Interviewer: What surface does the binder cover on this target, an LprI-like N-terminal domain protein from Agrobacterium bohemicum?

Designer: Mostly two helices and an adjoining loop. The 67-residue minibinder lays its second and third helices across them. Every structure and outcome here is computed, not measured.

Interviewer: The target sequence is: MMILALVCPAGAANAQGVCGDAANQRAINECYGTLYKQADSQLQATYDSLRKKLTPEAATRLRDAQRAWVAYKENWCALQSSTVENGSMYPSVLAQCLTQLTNEQLERLTYQNTCVEDVDCWPKR

The starting binder is: SEEEKRKILEEIAELIIQRMEEMKKTGASKKEIQAFIRAVFEAAKQSGELQALANMFIKAGEILESD

The two are predicted to dock like this:
């Protein structure tokens, strides 16, 4: 309860995205690319932690599901960014798409990392 | 600033982990400890801070699974 107030979304920035204050499009592209690399790194760490806790069978299923999800993410974001693929903002649009999907997957895996007493917890060692 | 926000989130993460460890030492059930960290998880989702707190949730999961 009290913890909720400390995580308040005060940074619900009115800006168009976190990188909106960068000086030019090249800087915006680099900023969003960096945010994607950070999200990807956090997903990898969460995936590695979860995989070690799962039964071997569930870990194999997670590995296969994650591989399919990576292929999906790449193809989906290539499609989503195709509307601007000839423009200078293409790297930013691509990185934002990849970051959004990556954070959605991070949410799914984090739920399972903190799951011990629910019917939908994946099988653990 | 962004640096100040990151430092505040790091401090919050430390307090959350400390509380989980205290709950475990004082005999709280895994169900009770899970309920605590799940409330934190939902708040982090709502505030858009889940990525920034990802390492804390990894540690929280380790605490939750250990005996």
């Amino acid at each position: 309860m009290m913890i909720l107030a400390l995580v308040c979304p005060a940074g619900a920035a009115n800006a168009q995205g976190v990188c909106g204050d960068a000086a030019n499009q090249r800087a915006i592209n680099e900023c969003y690319g960096t945010l994607y690399k950070q999200a990807d790194s956090q997903l990898q760490a969460t995936y590695d932690s979860l995989r070690k806790k799962l039964t071997p069978e569930a870990a194999t299923r997670l590995r296969d599901a994650q591989r399919a999800w990576v292929a999906y993410k790449e193809n989906w974001c290539a499609l989503q960014s195709s509307t601007v693929e000839n423009g200078s903002m293409y790297p930013s649009v691509l990185a934002q798409c990849l970051t959004q999907l990556t954070n959605e997957q991070l949410e799914r895996l984090t739920y399972q990392n903190t799951c011990v007493e629910d019917v939908d917890c994946w099988p653990k060692r | 600033s962004e640096e100040e926000k990151r430092k505040i989130l790091e401090e919050i993460a430390e307090l959350i982990i400390q509380r989980m460890e205290e709950m475990k030492k004082t005999g709280a059930s895994k169900k009770e400890i899970q309920a605590f960290i799940r409330a934190v998880f939902e708040a982090a989702k709502q505030s858009g801070e889940l990525q920034a707190l990802a390492n804390m949730f990894i540690k929280a999961g380790e605490i939750l699974e250990s005996d």

We compare each variant with the reference, the best design so far. In the opening round, binder Glu11, on the first helix, has no steady target contact. Is E11K a predicted upgrade?

Designer: No, more of a sidegrade. Lys11 finds no lasting partner either, which probably explains why reversing the charge matters so little. The reference stays.

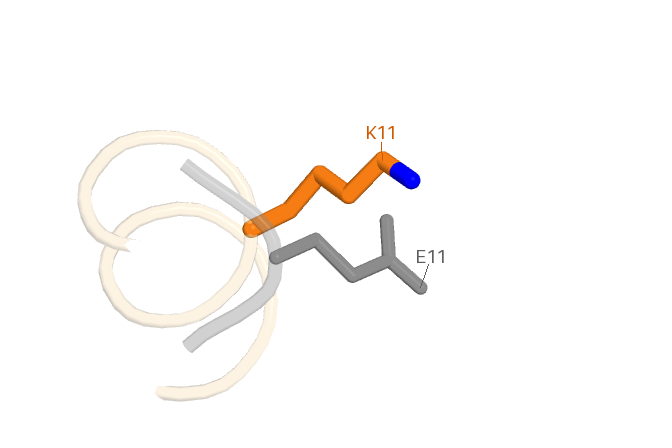
E11K, with the old side chain gray and the new one orange; target residues, blue in the close-ups, are too distant to appear here. Throughout, dashed lines are the polar contacts of just the one model drawn; the text goes by what most predictions agree on, which may be fewer bonds.

Interviewer: Binder Gln51, on the third helix, touches target Ala39, Gln42, Asn103 and Leu106, and hydrogen-bonds to Asn103. Would swapping the reference for the Q51V variant improve predicted binding?

Designer: Yes, an improvement. Val51 rests against target Gln38, Ala39 and Gln42, giving up Asn103 and Leu106. A compact nonpolar group may fit that helix better and cost less to remove from water than an amide. Q51V becomes the reference.

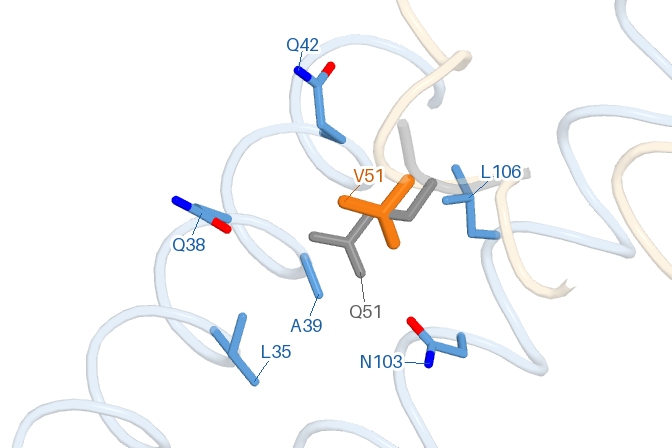
Q51V beside target Gln38, Ala39, Gln42, Asn103 and Leu106.

Interviewer: Next is K5R/F41Y/E65D. Binder Lys5 has no steady contact, Phe41 lies against target Glu107, Thr110 and Tyr111, and Glu65 forms salt bridges with target Lys53 and Lys124. Does predicted affinity go up or down?

Designer: Neither direction, it seems. Arg5 stays unengaged, Tyr41 keeps Thr110 and Tyr111 while hydrogen-bonding to the Glu107 backbone, and Asp65 retains both salt bridges. Similar chemistry appears to do similar work, and the reference stands.

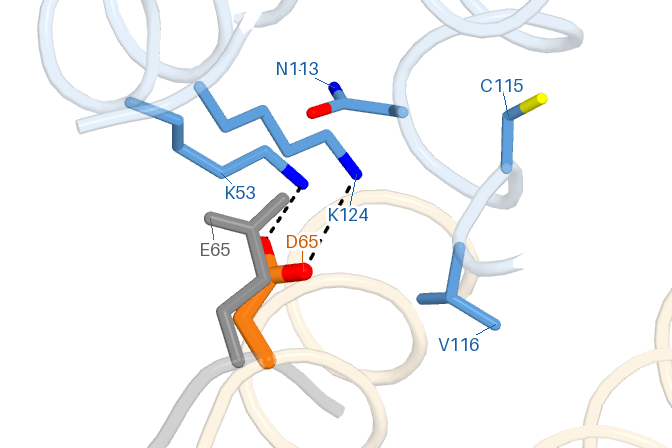
E65D near target Lys53 and Lys124.

Interviewer: Binder Leu50 leans on target Glu107, Val51 on Gln38, Ala39 and Gln42, and Glu65 pairs with those two lysines. Does L50A/V51T/E65K cost us predicted binding?

Designer: Yes, a great deal, and the binder shifts. Ala50 only grazes Glu107, Thr51 turns toward Leu106 and Asn103, and Lys65 loses the salt bridges, though it hydrogen-bonds to the target's Arg125 backbone. Lost bulk, added polarity and a positive charge among lysines could all contribute.

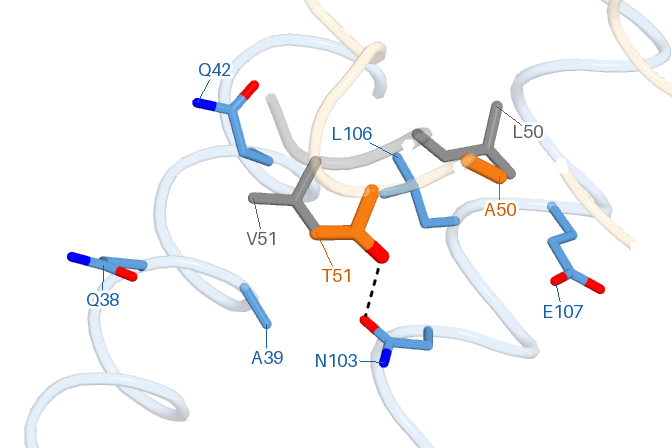
V51T and L50A near target Gln38, Ala39, Gln42, Asn103, Leu106 and Glu107.

Interviewer: Binder Glu2 has no stable partner, Ile58 meets target Ala45, Thr46 and Ser49, and Leu64 meets Thr114 and Val116. Is E2N/I58L/L64W a predicted upgrade?

Designer: No, a large downgrade. Asn2 brushes target Gly17 and Val18, Leu58 loses Ser49, and Trp64 loses Thr114. Binder Val51 also leaves Gln38 and Gln42. The new shapes may unsettle the third helix, but no mutation can be singled out.

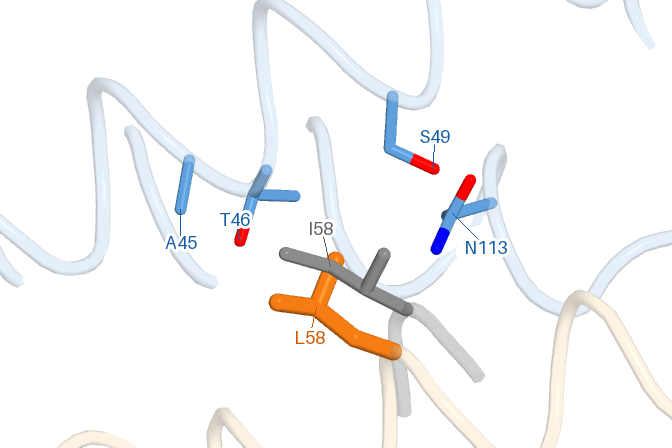
I58L beside target Ala45, Thr46 and Ser49.

Interviewer: Binder Ile37, on the second helix, sits against target Thr114. Would the I37Y variant improve on the reference in the predictions?

Designer: No, a major setback. Tyr37 still touches Thr114, but binder Arg38 loses a hydrogen bond to target Tyr111, and binder Glu65 its salt bridge to Lys53. The ring is probably too bulky here and disturbs contacts elsewhere.

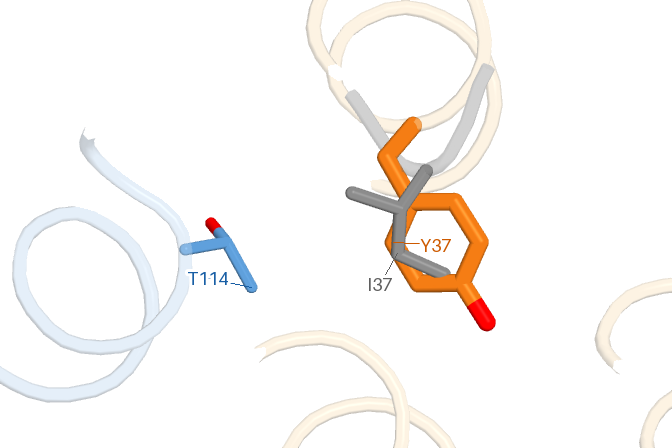
I37Y next to target Thr114.

Interviewer: Binder Arg38 lies on target Tyr111, hydrogen-bonds to its side chain and backbone, and forms a salt bridge with Asp118. Does R38H push predicted affinity up or down?

Designer: Neither, apparently. His38 gives up the salt bridge but touches Tyr111 and Thr114, hydrogen-bonding to the threonine's side chain and backbone. One set of contacts seems to replace another. The reference keeps Arg38.

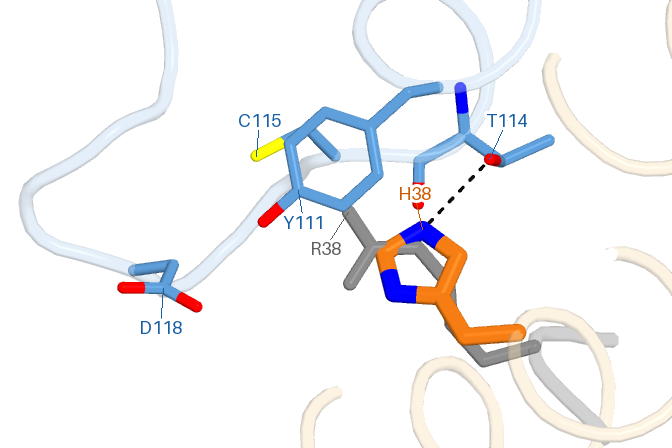
R38H among target Tyr111, Thr114, Cys115 and Asp118.

Interviewer: E11K comes up again, with binder Glu11 still lacking a steady partner. Does it cost any predicted binding now that Val51 is present?

Designer: No cost; binding is predicted to hold. Lys11 again makes no lasting contact, so this charge seems unimportant. The reference is unchanged.

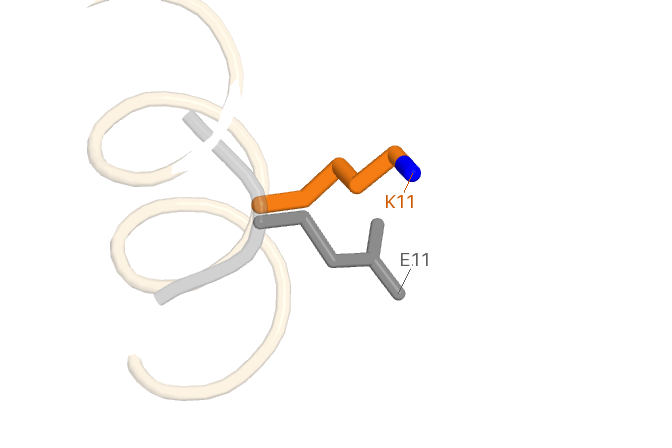
E11K, with no target residue near enough to draw.

Interviewer: Now E49D/I58Y/E65F. Binder Glu49 has no steady contact, Ile58 covers target Ala45, Thr46 and Ser49, and Glu65 pairs with Lys53 and Lys124. A predicted upgrade?

Designer: No, a steep downgrade. Asp49 remains unengaged and Tyr58 keeps only Ser49. Phe65 touches target Asn113, Cys115, Val116 and Lys124 but cannot form salt bridges. Binder Val51 again leaves Gln38 and Gln42. Together, the rings may displace the third helix.

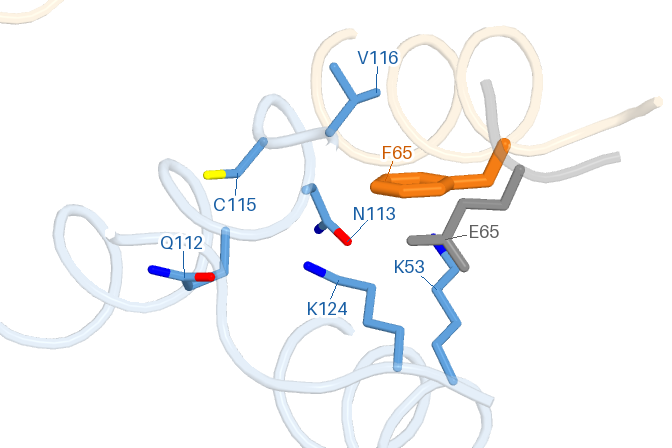
E65F near target Lys53, Asn113, Cys115, Val116 and Lys124.

Interviewer: Binder Lys30 grazes target Val116, Arg38 holds Tyr111 and Asp118, and Phe57, on the third helix, rests on Thr110. Would K30P/R38Q/F57T improve our modelled binding?

Designer: No, a severe setback, with the binder repositioned. Pro30 skims Val116 and Glu117, Gln38 in the binder hydrogen-bonds only to Thr114, and Thr57 still reaches Thr110. Binder Gln34 loses hydrogen bonds to Val116 and Asp118, and Phe41 leaves Tyr111. Proline may strain its helix, and the smaller side chains may offer less support.

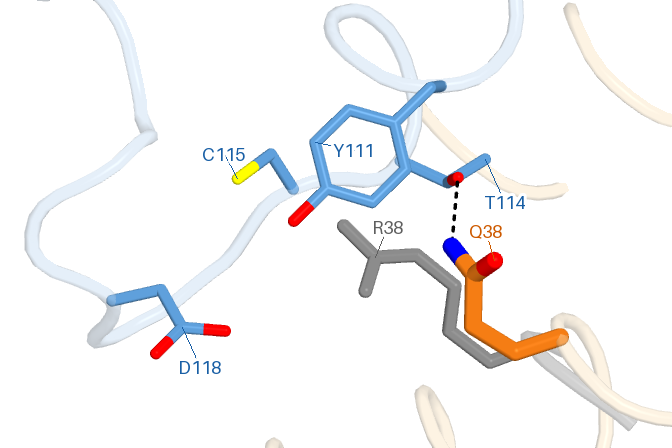
R38Q near target Tyr111, Thr114, Cys115 and Asp118.

Interviewer: Binder Gln34 hydrogen-bonds to target Asp118 and the Val116 backbone, Arg38 holds Tyr111 and Asp118, and Ser47 has no steady contact. Which way does Q34F/R38N/S47P move predicted affinity?

Designer: Down, sharply, and the binder moves. Phe34 spreads over target Tyr111, Thr114, Cys115 and Val116, Asn38 scarcely reaches Tyr111, and Pro47 touches Asn103. The added nonpolar contact probably cannot repay the lost hydrogen bonds, though proline may contribute too.

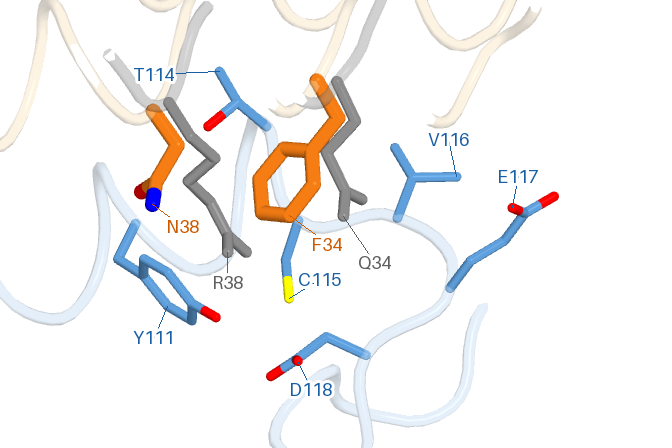
Q34F and R38N beside target Tyr111, Thr114, Val116 and Asp118.

Interviewer: Binder Lys45 and Leu50 both touch target Glu107, while Phe57 touches Thr110. Does K45N/L50V/F57T cost predicted binding?

Designer: Yes, much is lost, and the binder sits differently. Asn45 hardly reaches Glu107, Val50 moves to Asn103, and Thr57 stays on Thr110. Binder Phe41 again loses Tyr111. Shrinking all three side chains plausibly leaves this area underfilled.

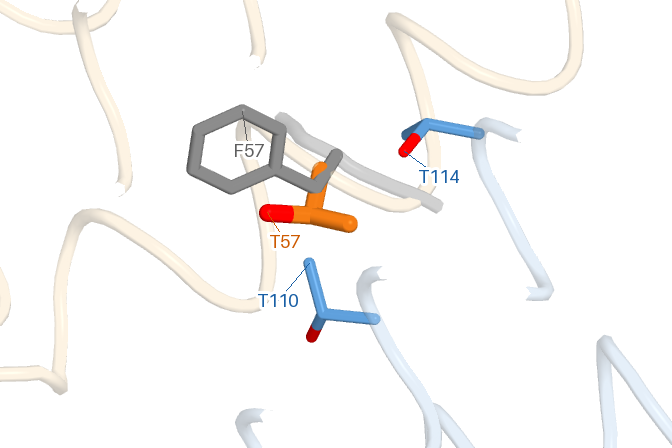
F57T beside target Thr110 and Thr114.

Interviewer: Binder Leu64 sits against target Thr114 and Val116. Is L64I a predicted upgrade?

Designer: No, a sidegrade. Ile64 keeps both contacts, though binder Arg38 loses its hydrogen bond to the Tyr111 backbone. An equally sized nonpolar group apparently serves as well. Leu64 stays.

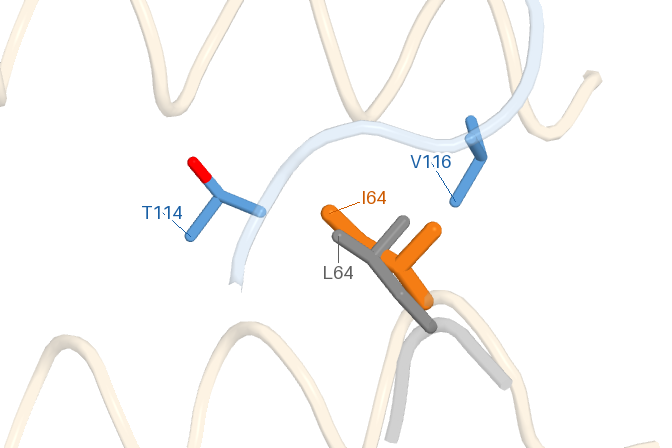
L64I against target Thr114 and Val116.

Interviewer: Binder Lys30 brushes target Val116, Leu50 meets Glu107, and Phe57 meets Thr110. Would switching to K30R/L50I/F57P improve predicted binding?

Designer: No, a heavy setback. No reliable arrangement of the complex emerges, so contacts cannot explain it. Proline within the third helix is one suspect, since it lacks the backbone hydrogen a helix needs.

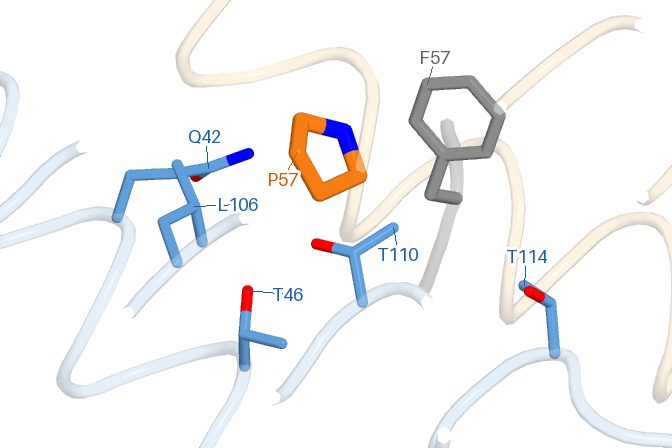
F57P with target Gln42, Thr46, Leu106, Thr110 and Thr114.

Interviewer: Binder Gln34 hydrogen-bonds to the target loop, Phe41 covers Glu107, Thr110 and Tyr111, and Leu64 covers Thr114 and Val116. Does Q34V/F41T/L64N send predicted affinity up or down?

Designer: Far down. The binder's placement is too uncertain to describe new contacts. Removing a hydrogen-bonding group while making two nonpolar positions polar may simply take away too much.

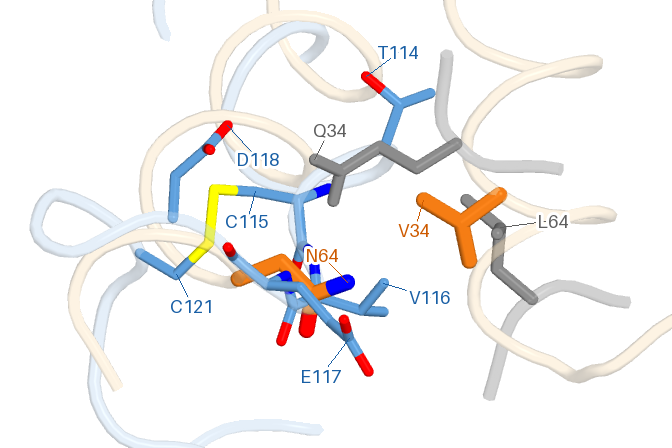
Q34V and L64N, overlaid on the reference's pose, near target Thr114, Val116 and Asp118.

Interviewer: Binder Phe57 contacts target Thr110. Does F57S alone cost any predicted binding?

Designer: Yes, a lot. Ser57 touches Thr110 and gains a hydrogen bond to Asn113, yet binder Phe41 loses Glu107 and Tyr111, and Val51 loses target Gln38. The phenyl ring probably braces the surrounding interface, which fits the poor predictions for the variants carrying threonine or proline here.

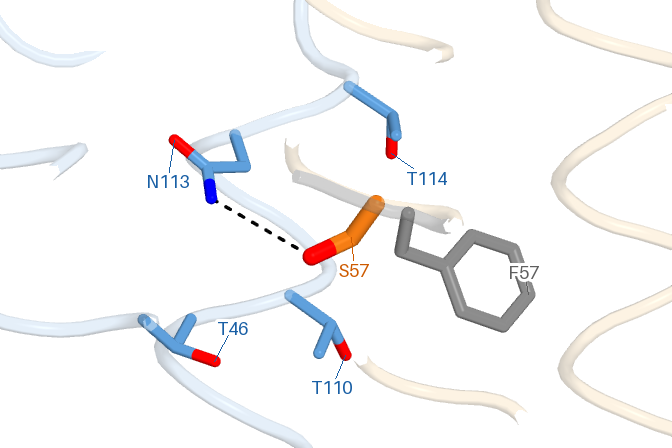
F57S near target Thr46, Thr110, Asn113 and Thr114.

Interviewer: Consider E11K/R38H/F41L. Binder Glu11 has no steady contact, Arg38 holds target Tyr111 and Asp118, and Phe41 covers Glu107, Thr110 and Tyr111. A predicted upgrade?

Designer: Yes, an upgrade, and the new reference. Lys11 stays unengaged. His38 touches target Tyr111, Thr114 and Cys115, hydrogen-bonding to the Tyr111 and Thr114 backbones and the Thr114 side chain. Leu41 keeps Thr110 and Tyr111, while binder Gln34 lets go of Asp118. The smaller leucine may let histidine settle closer. E11K and R38H each changed little alone, but F41L never appears alone, so the credit belongs to the combination.

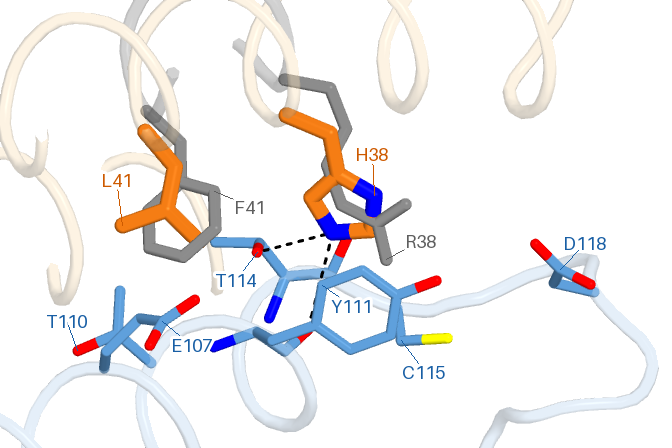
R38H and F41L among target Glu107, Thr110, Tyr111, Thr114, Cys115 and Asp118.

Interviewer: Which design comes out best overall?

Designer: The one carrying E11K/R38H/F41L/Q51V. It is predicted to bind far better than the start, with a confidently modelled interface.

Its sequence is: SEEEKRKILEKIAELIIQRMEEMKKTGASKKEIQAFIHAVLEAAKQSGELVALANMFIKAGEILESD

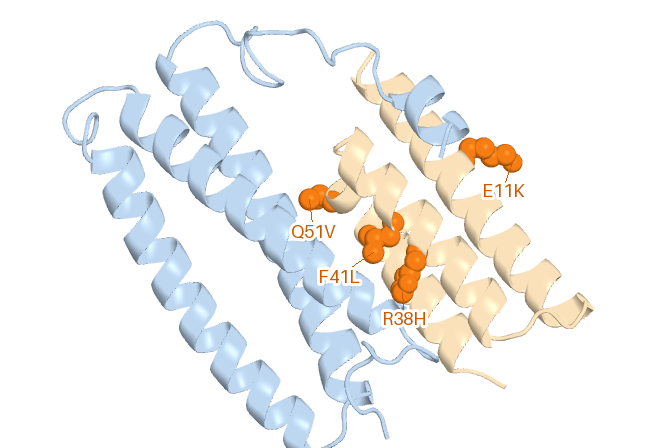
The final complex, with the target pale blue, the binder pale orange and side chains that differ from the start as orange spheres.

Interviewer: What does this target want from a binder?

Designer: The predictions favor nonpolar side chains of the right size along its helices: binder Val51 against target Gln38, Ala39 and Gln42, Phe57 over Thr110, and Ile37 on Thr114. Leucine or isoleucine serves at binder position 64, beside Thr114 and Val116. Toward the loop, they favor hydrogen bonds to the target backbone from binder Gln34 and His38, with Leu41 alongside on Thr110 and Tyr111. The salt bridge to target Asp118 looks dispensable.

Less certainly, since they change only in groups, the predictions favor keeping binder Lys45 and Leu50 by target Glu107, Ile58 on Ala45 and Thr46, and an acidic residue at binder position 65 near Lys53. They argue against a bulky ring at binder position 37 or a small residue at 57 and, more tentatively, against prolines within helices. An extra hydrogen bond or nonpolar contact is not expected to help if the rest of the interface slips to make it.